The target was small ribosomal subunit protein bS6 from Actinomycetota.

Target sequence: MMIGYEILLMLDPELPDDRQEEIVARVREGIEGSGGSWGAHDVWGRRRLAYEIDHKAEGVYHLLTFDAEPEALAEVSRVLKITDGVMRHLAVKRTEATGPARPLETRVEHRQDSEDQATPVG

Starting minibinder sequence: GDEEEFKKFKSYADEFIKTGSKKALKEMKKILSNASEELRRKIYILFVEIQDKIKNKEEFYSYFGFENQ

The two are predicted to dock like this:
């Protein structure tokens, strides 16, 4: 059964962008290779930590959204635990695991018609 | 609003980390249960950051309905 998950990645701020992209791509490949469905990748960016971790004051945050079987999530989590540059991660089951997918952002994709703009938000 | 609720949540989290207060833990769950999507995202960031400060990680995260992996 496919379940909606989110993984919040905290990456070492010293990682080059290419390495960050590689780590995320590996997660996506693991999800899709297991029959899952990739959802979204939102870069929340570099943030000051509220609590010090391993002598670092900052981390780079990525939110990964996907549908997968619990087994696929477990394998992805295992790989992340041993991946250089991943300081922490947290896997979260969405409360609407089978509910409608909703973008994290505003619905900017709806603006290609722009003329007769009926905003999808009230 | 959400900023006030997050400050309250963090305050309870700090208390729990320092003392193991069960009251603080219950208050955290109340805040999370009623949180808007935006507040939940901020709380998840905090949960990522405090992992090494929690003695019984599996029990703690399971209490909030997170995966134990």
């Amino acid at each position: 059964m496919m379940i909606g998950y989110e993984i919040l990645l905290m990456l070492d701020p010293e990682l080059p962008d290419d390495r960050q992209e590689e780590i995320v791509a590996r997660v996506r490949e693991g999800i899709e290779g297991s029959g899952g469905s990739w959802g979204a990748h939102d870069v929340w960016g570099r943030r000051r930590l509220a609590y010090e971790i391993d002598h670092k004051a900052e981390g780079v945050y990525h939110l990964l959204t996907f549908d997968a079987e619990p087994e696929a999530l477990a394998e992805v989590s295992r790989v992340l635990k041993i991946t250089d540059g991943v300081m922490r991660h947290l896997a979260v089951k969405r409360t609407e695991a089978t509910g409608p997918a909703r973008p994290l952002e505003t619905r900017v994709e709806h603006r290609q018609d722009s003329e007769d703009q009926a905003t999808p938000v009230g | 609003g959400d900023e006030e609720e997050f400050k309250k949540f963090k305050s309870y989290a700090d208390e729990f980390i320092k003392t193991g207060s069960k009251k603080a833990l219950k208050e955290m769950k109340k805040i999370l249960s009623n949180a808007s999507e935006e507040l939940r995202r901020k709380i998840y960031i905090l949960f990522v950051e405090i992992q090494d400060k929690i003695k019984n990680k599996e029990e703690f995260y399971s209490y909030f309905g997170f995966e134990n992996q």

All structures and effects described here came from computational prediction, not measurement, and real binding may differ.

Step 1 introduced p.Tyr44Arg into the starting binder, and the predicted effect was neutral. In the binder's third helix, Tyr44 had only grazed target Leu8, Leu90 and Val92, whereas arginine formed a salt bridge with target Glu6. The new charge pair brought no evident benefit, and the starting design remained the template.

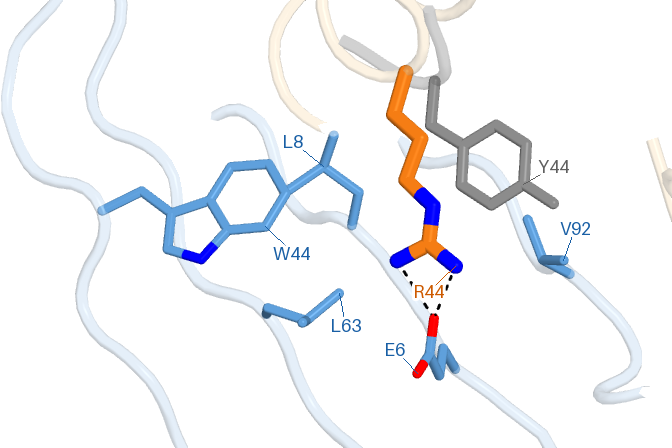
The p.Tyr44Arg swap, with the old side chain in gray, the new one in orange, and target residues including Glu6, Leu8 and Val92 in blue. These views use one predicted model apiece and draw its polar contacts as dashes; the text counts only contacts that most of the models share.

Step 2 combined p.Glu49Gln, p.Ile54Val and p.Phe66Leu, giving a design predicted to bind much more tightly. Gln49, in the third helix, kept the glutamate's hydrogen bonds to target Tyr61 and the Ala50 backbone, added one to the target Tyr51 backbone, and reached target Ile53. In the following loops, position 54 made no lasting contact with either side chain, while Leu66 lay against target Leu90 and Val92 as phenylalanine had. Binder Phe47 also gained contact with target Leu90, and binder Gln69 with target His89. No single swap could be credited, and all three entered the template.

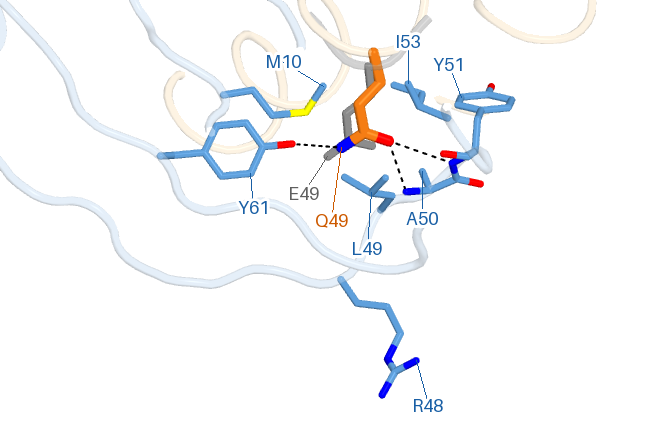
The p.Glu49Gln swap beside target Leu49, Ala50, Tyr51, Ile53 and Tyr61.

Step 3 tested p.Val48Leu, for which the predicted effect was negative. Val48, in the third helix, had nestled among target Leu8, Met10, Arg88 and Leu90. Leucine left Met10 and reached target Tyr61 and His89, but the binder moved and its Glu67 lost target Tyr5. The longer side chain may have been hard to accommodate, and valine was retained.

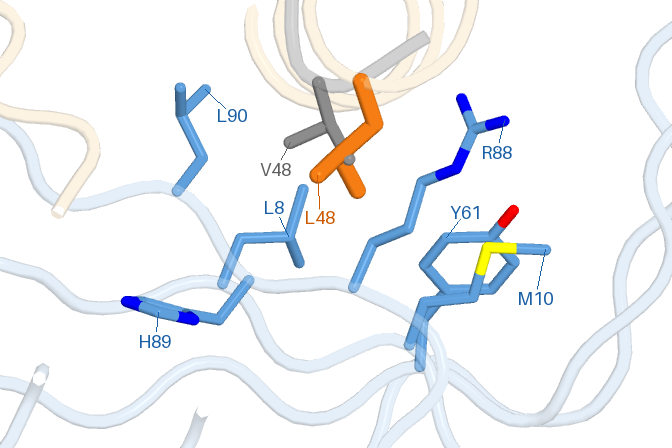
The p.Val48Leu swap among target Leu8, Met10, Tyr61, Arg88, His89 and Leu90.

With p.Gly65Asn, in step 4, the binder was predicted to bind more tightly. Both residues at this loop position made the same backbone-to-backbone hydrogen bond with target Lys93, while binder Val48 exchanged target Leu8 and Met10 for His89. These contacts did not clearly explain the gain, although replacing a flexible glycine might have steadied the loop. The template acquired Asn65.

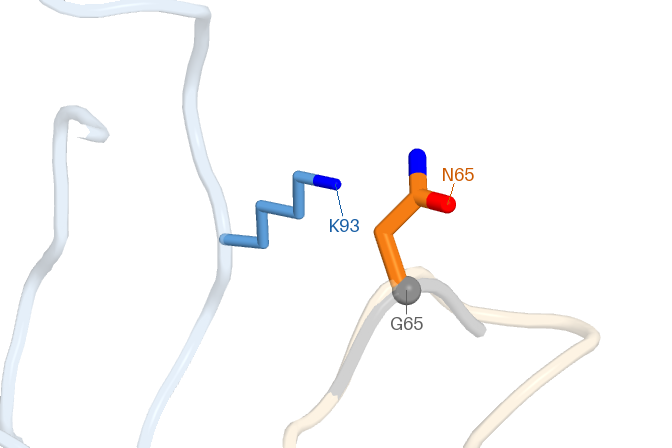
The p.Gly65Asn swap next to target Lys93.

Step 5 made the swap p.Ile45Tyr, with a strongly negative predicted effect. Ile45, in the third helix, had rested against target Trp44, Arg47 and Tyr61. Tyrosine formed hydrogen bonds to the backbone of target Arg48 and Leu49 but lost Trp44. Its rigid ring probably fitted this site poorly, and the swap was dropped.

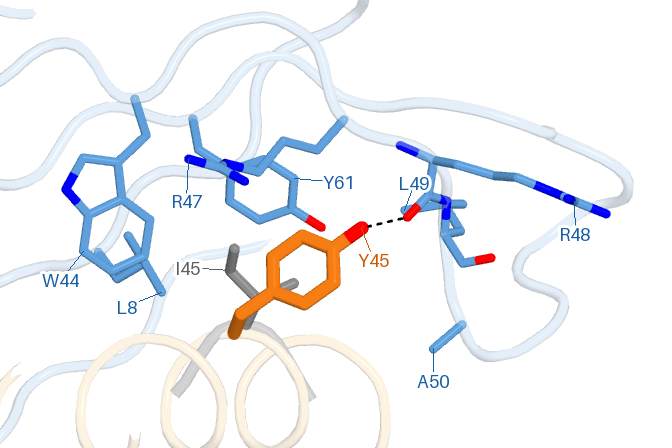
The p.Ile45Tyr swap near target Trp44, Arg47, Arg48, Leu49 and Tyr61.

In step 6, p.Leu66Gln gave a binder predicted to bind far more weakly. Leucine had covered target Leu90 and Val92, whereas glutamine found no stable partner. The binder was repositioned, and its neighboring Asn65 lost the backbone bond to target Lys93. A polar amide seemed a poor substitute on this hydrophobic patch, so Leu66 stayed.

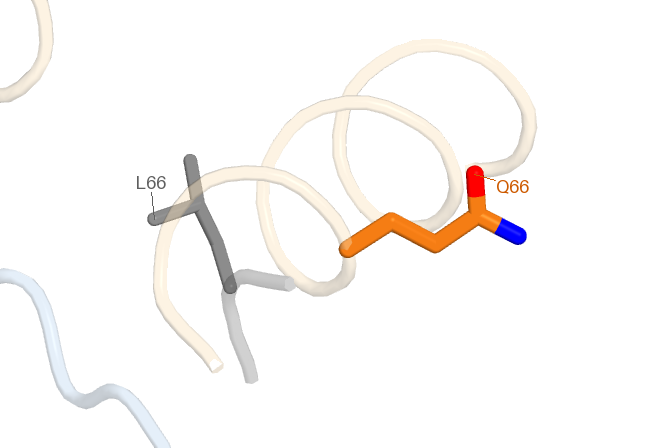
The p.Leu66Gln swap, with the old binder superimposed on the new pose and no target residue near enough to draw.

Step 7 applied p.Val48Leu to the template now carrying Asn65, and the predicted effect was negative. Leucine kept the valine's contacts with target Tyr61, Arg88, His89 and Leu90 and added Leu8. However, binder Ile45 lost target Arg47, and binder Lys53 moved from target Tyr51 to Ile53. Extra bulk here apparently disturbed neighboring contacts, and the template was unchanged.

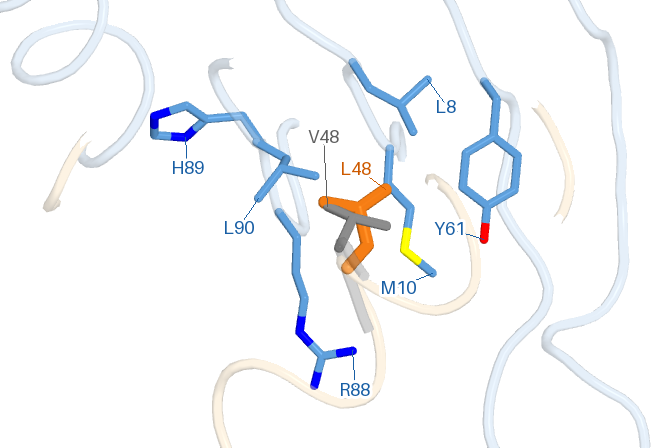
The p.Val48Leu swap in the Asn65 template, with target Leu8, Met10, Tyr61, Arg88, His89 and Leu90.

Step 8 brought together p.Arg40Glu, p.Gln49Glu and p.Asn65Ala, with essentially no change in predicted binding. At position 40, in the third helix, glutamate gave up a salt bridge with target Glu6 but also removed a like-charge encounter with target Arg94. Glu49 kept the bonds to the target Ala50 and Tyr51 backbone and lost the one to target Tyr61, while Ala65 preserved the backbone pairing with target Lys93. Unless opposing effects cancelled, neither Gln49 nor Asn65 was uniquely required. None of the swaps was kept.

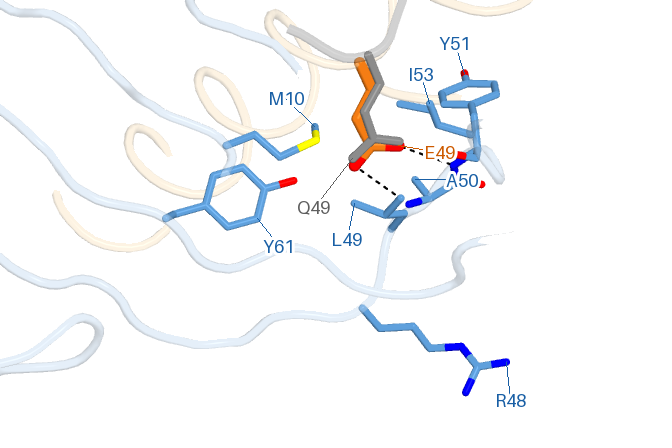
The p.Gln49Glu swap beside target Leu49, Ala50, Tyr51, Ile53 and Tyr61.

For p.Ile45Met, in step 9, the predicted effect was strongly positive. Methionine touched the same target residues as isoleucine, namely Trp44, Arg47 and Tyr61. Elsewhere, binder Arg40 left target Glu6, and both it and binder Tyr44 formed hydrogen bonds to the target Gly99 backbone. A flexible, unbranched side chain may have settled against the aromatic rings better than isoleucine or tyrosine could. This design became the template.

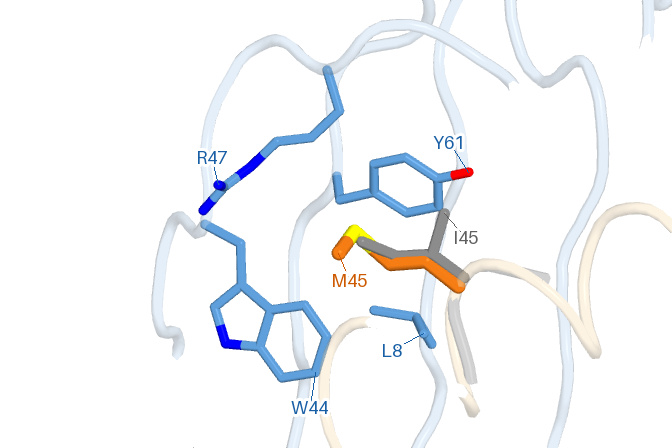
The p.Ile45Met swap among target Leu8, Trp44, Arg47 and Tyr61.

The swaps of step 10 were p.Tyr44Arg, p.Val48Ile and p.Gln49Ser, and the design was predicted to bind much more weakly. Arg44 paired with target Glu6 at the expense of the tyrosine's contacts with target Val92, Gly99 and Pro100. Ile48 exchanged target Tyr61 for His89. Ser49, probably too short, lost the glutamine's hydrogen bonds to target Ala50, Tyr51 and Tyr61. The loss could not be assigned to one swap, and all were discarded.

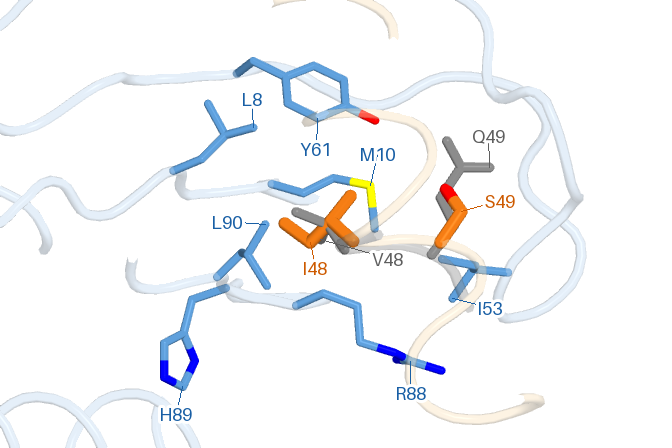
The p.Val48Ile and p.Gln49Ser swaps near target Leu8, Met10, Ile53, Tyr61, Arg88 and Leu90.

Step 11, p.Arg40Gln, left predicted binding about the same. Arginine had bonded to the target Gly99 backbone and leaned on target Pro103, whereas glutamine touched target Leu104. Binder Tyr44 also let go of Gly99, suggesting that the Gly99 bonds were dispensable and not the main source of the gain from Met45. The template kept Arg40.

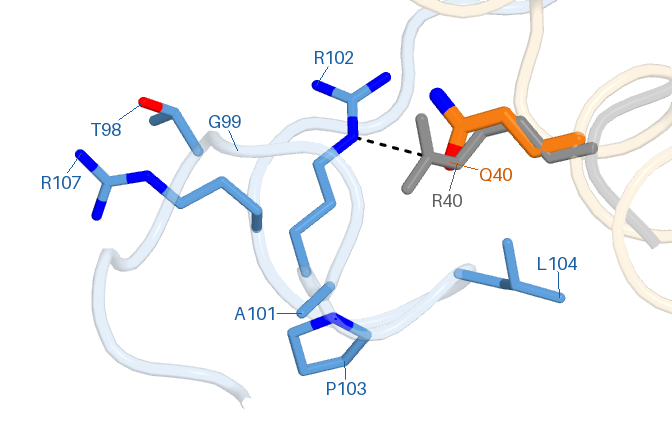
The p.Arg40Gln swap alongside target Gly99, Pro103 and Leu104.

Step 12 examined p.Leu66Asn, whose predicted effect was strongly negative. Asparagine did not maintain the contacts with target Leu90 and Val92, and the binder settled in a different position, detached from target Gly99. Although close to leucine in size, asparagine is polar, so this result and that for glutamine pointed to a need for hydrophobic character. Leucine was retained.

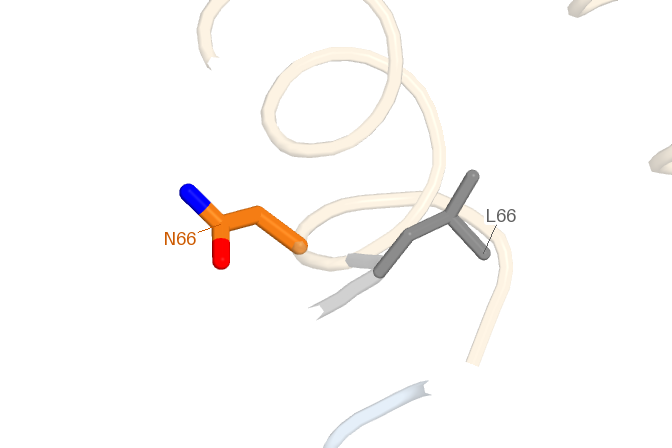
The p.Leu66Asn swap, with the old binder overlaid on the new pose and no target residue within drawing range.

In step 13, p.Asp14Tyr had a neutral predicted effect. Asp14, in the binder's first helix, had been hydrogen-bonded to target Tyr51, while the new ring merely brushed target Ala50. The binder shifted, and its Arg40 returned from target Gly99 to Glu6. The aspartate's bond appeared to contribute little, but the swap offered no advantage and was not adopted.

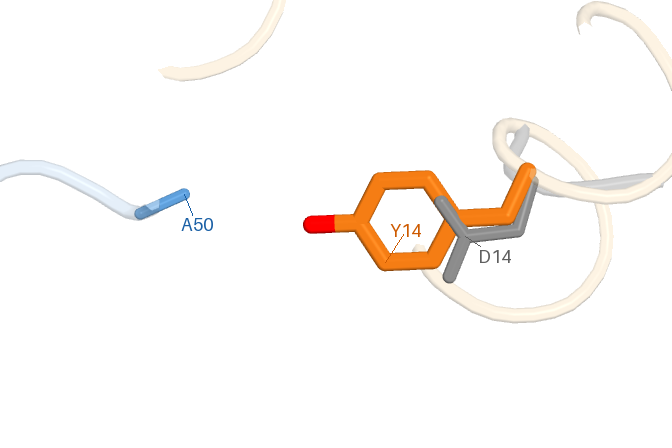
The p.Asp14Tyr swap near target Ala50, with the old binder superimposed on the new pose.

Step 14 combined p.Arg41Phe, p.Asp52Glu and p.Glu67Gln, and the resulting binder was predicted to bind more weakly. In the third helix, Phe41 stayed against target Trp44 and removed a like-charge approach to target Arg47, but forfeited the salt bridge with target Asp42. Glu52 touched target Arg88 without the aspartate's salt bridge. In the loop, Gln67 preserved the contacts with target Tyr5, Leu73 and Ala91. The lost charge pairs were a plausible cause, though neither was tested alone, and the template stood.

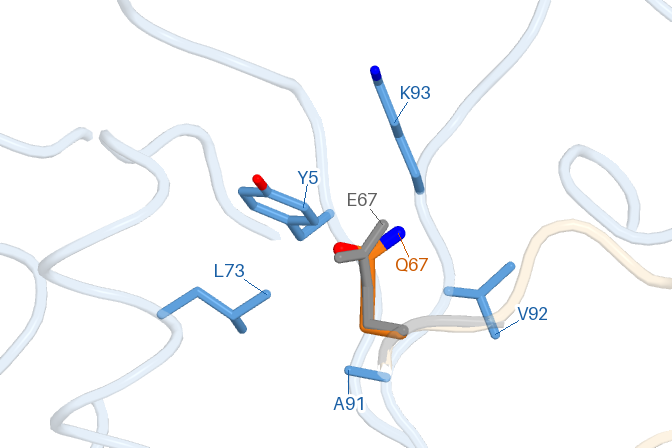
The p.Glu67Gln swap among target Tyr5, Leu73, Ala91, Val92 and Lys93.

Step 15 introduced p.Tyr44Trp, p.Met45Gln and p.Lys53Val, and their joint predicted effect was strongly negative. The binder's new tryptophan extended the tyrosine's reach to target Leu90 and Thr98. Gln45 kept the methionine's neighbors but placed a polar amide against target Trp44 and Tyr61. Val53, in the third helix, lost the lysine's contact with target Tyr51, as did binder Gln49 its close packing there. Either the added polarity or the reduced cover of Tyr51 could have contributed, and none of the swaps was carried forward.

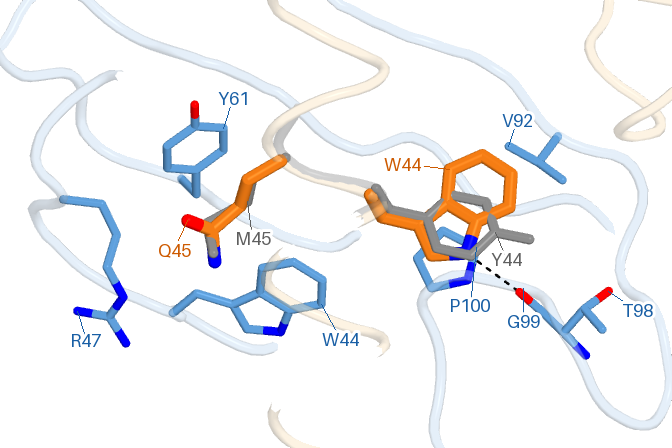
The p.Tyr44Trp and p.Met45Gln swaps with target Trp44, Arg47, Tyr61, Val92, Thr98, Gly99 and Pro100.

With p.Ile17Val, p.Leu46Ala and p.Asp52Ser, in step 16, the design was predicted to bind far more weakly. Val17, in the first helix, lost a marginal contact with target Tyr51, and Ala46, in the third, no longer lay against that ring. Ser52 could not form the salt bridge with target Arg88, and the binder moved. Each swap shortened a side chain and removed an interaction, but their shares of the loss were unresolved. The set was rejected.

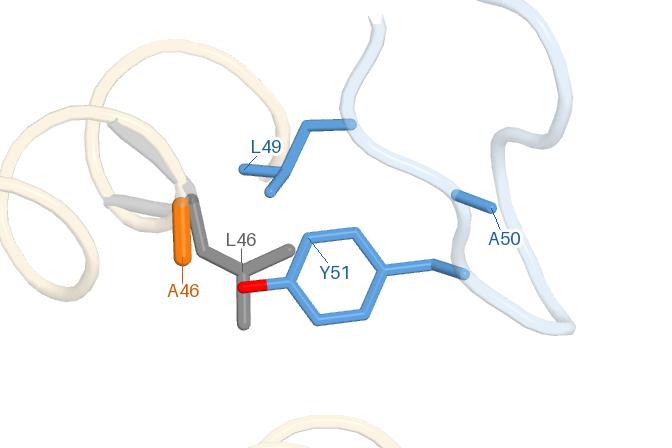
The p.Leu46Ala swap near target Leu49, Ala50 and Tyr51.

The predicted effect of p.Ile50Ala, in step 17, was negative. Alanine at this third-helix position still touched target Tyr51, while binder Arg40 and Tyr44 released target Gly99. Since those bonds had seemed dispensable, the likelier explanation was that a methyl group buried less of the tyrosine ring than isoleucine did. Ile50 remained in the template.

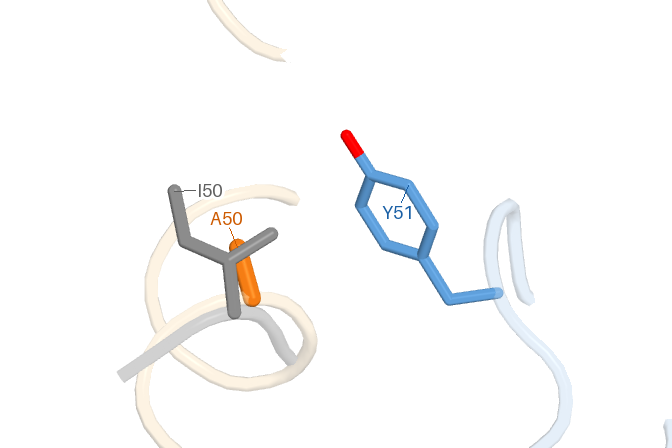
The p.Ile50Ala swap facing target Tyr51.

Step 18 tested p.Val48Met, and much weaker binding was predicted. Methionine kept all the valine's partners and added target Leu9 and His89, but the binder was displaced and lost its bonds to target Gly99. As with leucine, touching more residues did not help, probably because the site had room only for a compact side chain. Valine was kept.

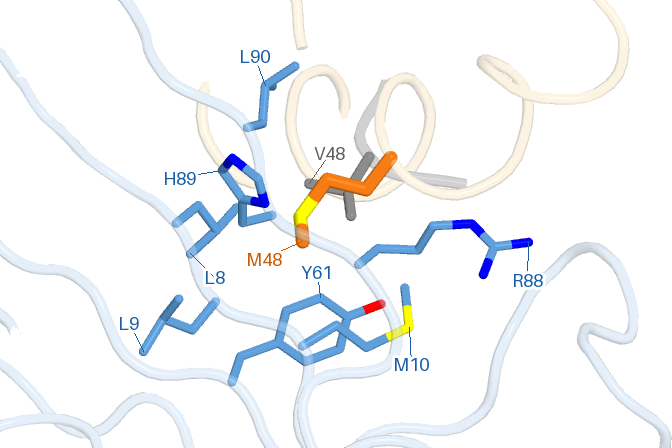
The p.Val48Met swap among target Leu8, Leu9, Met10, Tyr61, Arg88, His89 and Leu90.

Step 19 made the swap p.Asp14Glu, with no appreciable change in predicted binding. The longer acid only skimmed target Tyr51 and lost the aspartate's hydrogen bond, and binder Leu46 also slipped off that ring. In agreement with the tyrosine variant, position 14 appeared tolerant. The template was left as it was.

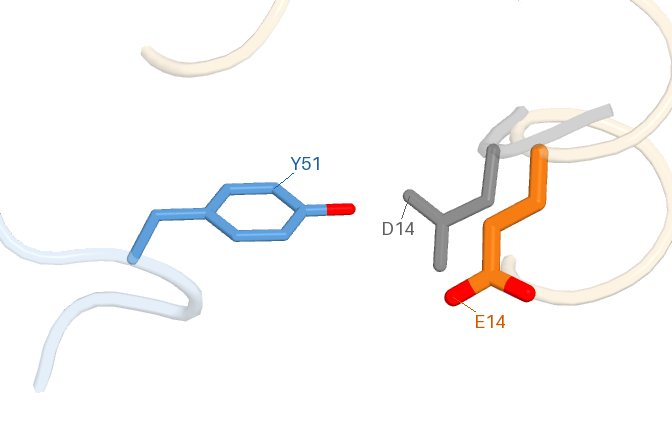
The p.Asp14Glu swap next to target Tyr51.

The best design overall was the template from step 9, carrying p.Ile45Met, p.Glu49Gln, p.Ile54Val, p.Gly65Asn and p.Phe66Leu. Its interface was modelled with confidence, and it was predicted to bind much more tightly than the starting binder.

Final sequence: GDEEEFKKFKSYADEFIKTGSKKALKEMKKILSNASEELRRKIYMLFVQIQDKVKNKEEFYSYFNLENQ

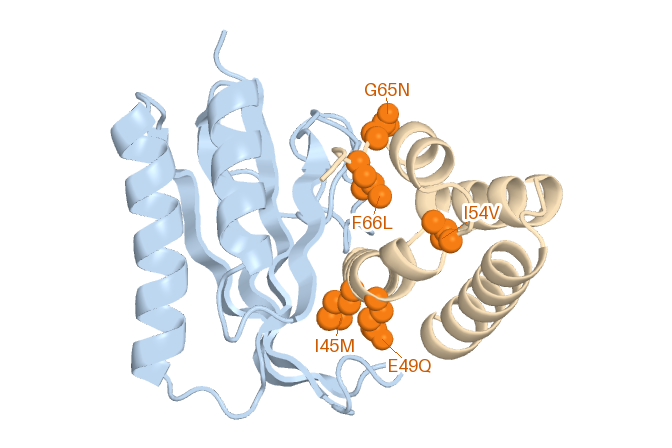
The final complex, with the target in pale blue, the binder in pale orange and the side chains that differ from the start as orange spheres.

Overall, the predictions favored a binder whose third helix and terminal loop presented well-fitted hydrophobic side chains. They preferred flexible methionine at binder position 45 against target Trp44, Arg47 and Tyr61, compact valine at 48 among target Leu8, Met10 and Leu90, isoleucine over alanine at 50 against target Tyr51, and a hydrophobic residue such as leucine at 66 over target Leu90 and Val92.

Around this core, the favored designs had glutamine or glutamate at binder position 49 to reach the target's Ala50 and Tyr51 backbone, and a non-glycine residue at 65, whose backbone paired with target Lys93. Combined swaps also suggested keeping the salt bridges from binder Arg41 to target Asp42 and from binder Asp52 to target Arg88. Binder positions 14 and 40 tolerated the changes tried. The predictions argued against tyrosine at 45, longer side chains at 48 and polar amides at 66, and extra contacts alone were no reliable sign of a better design.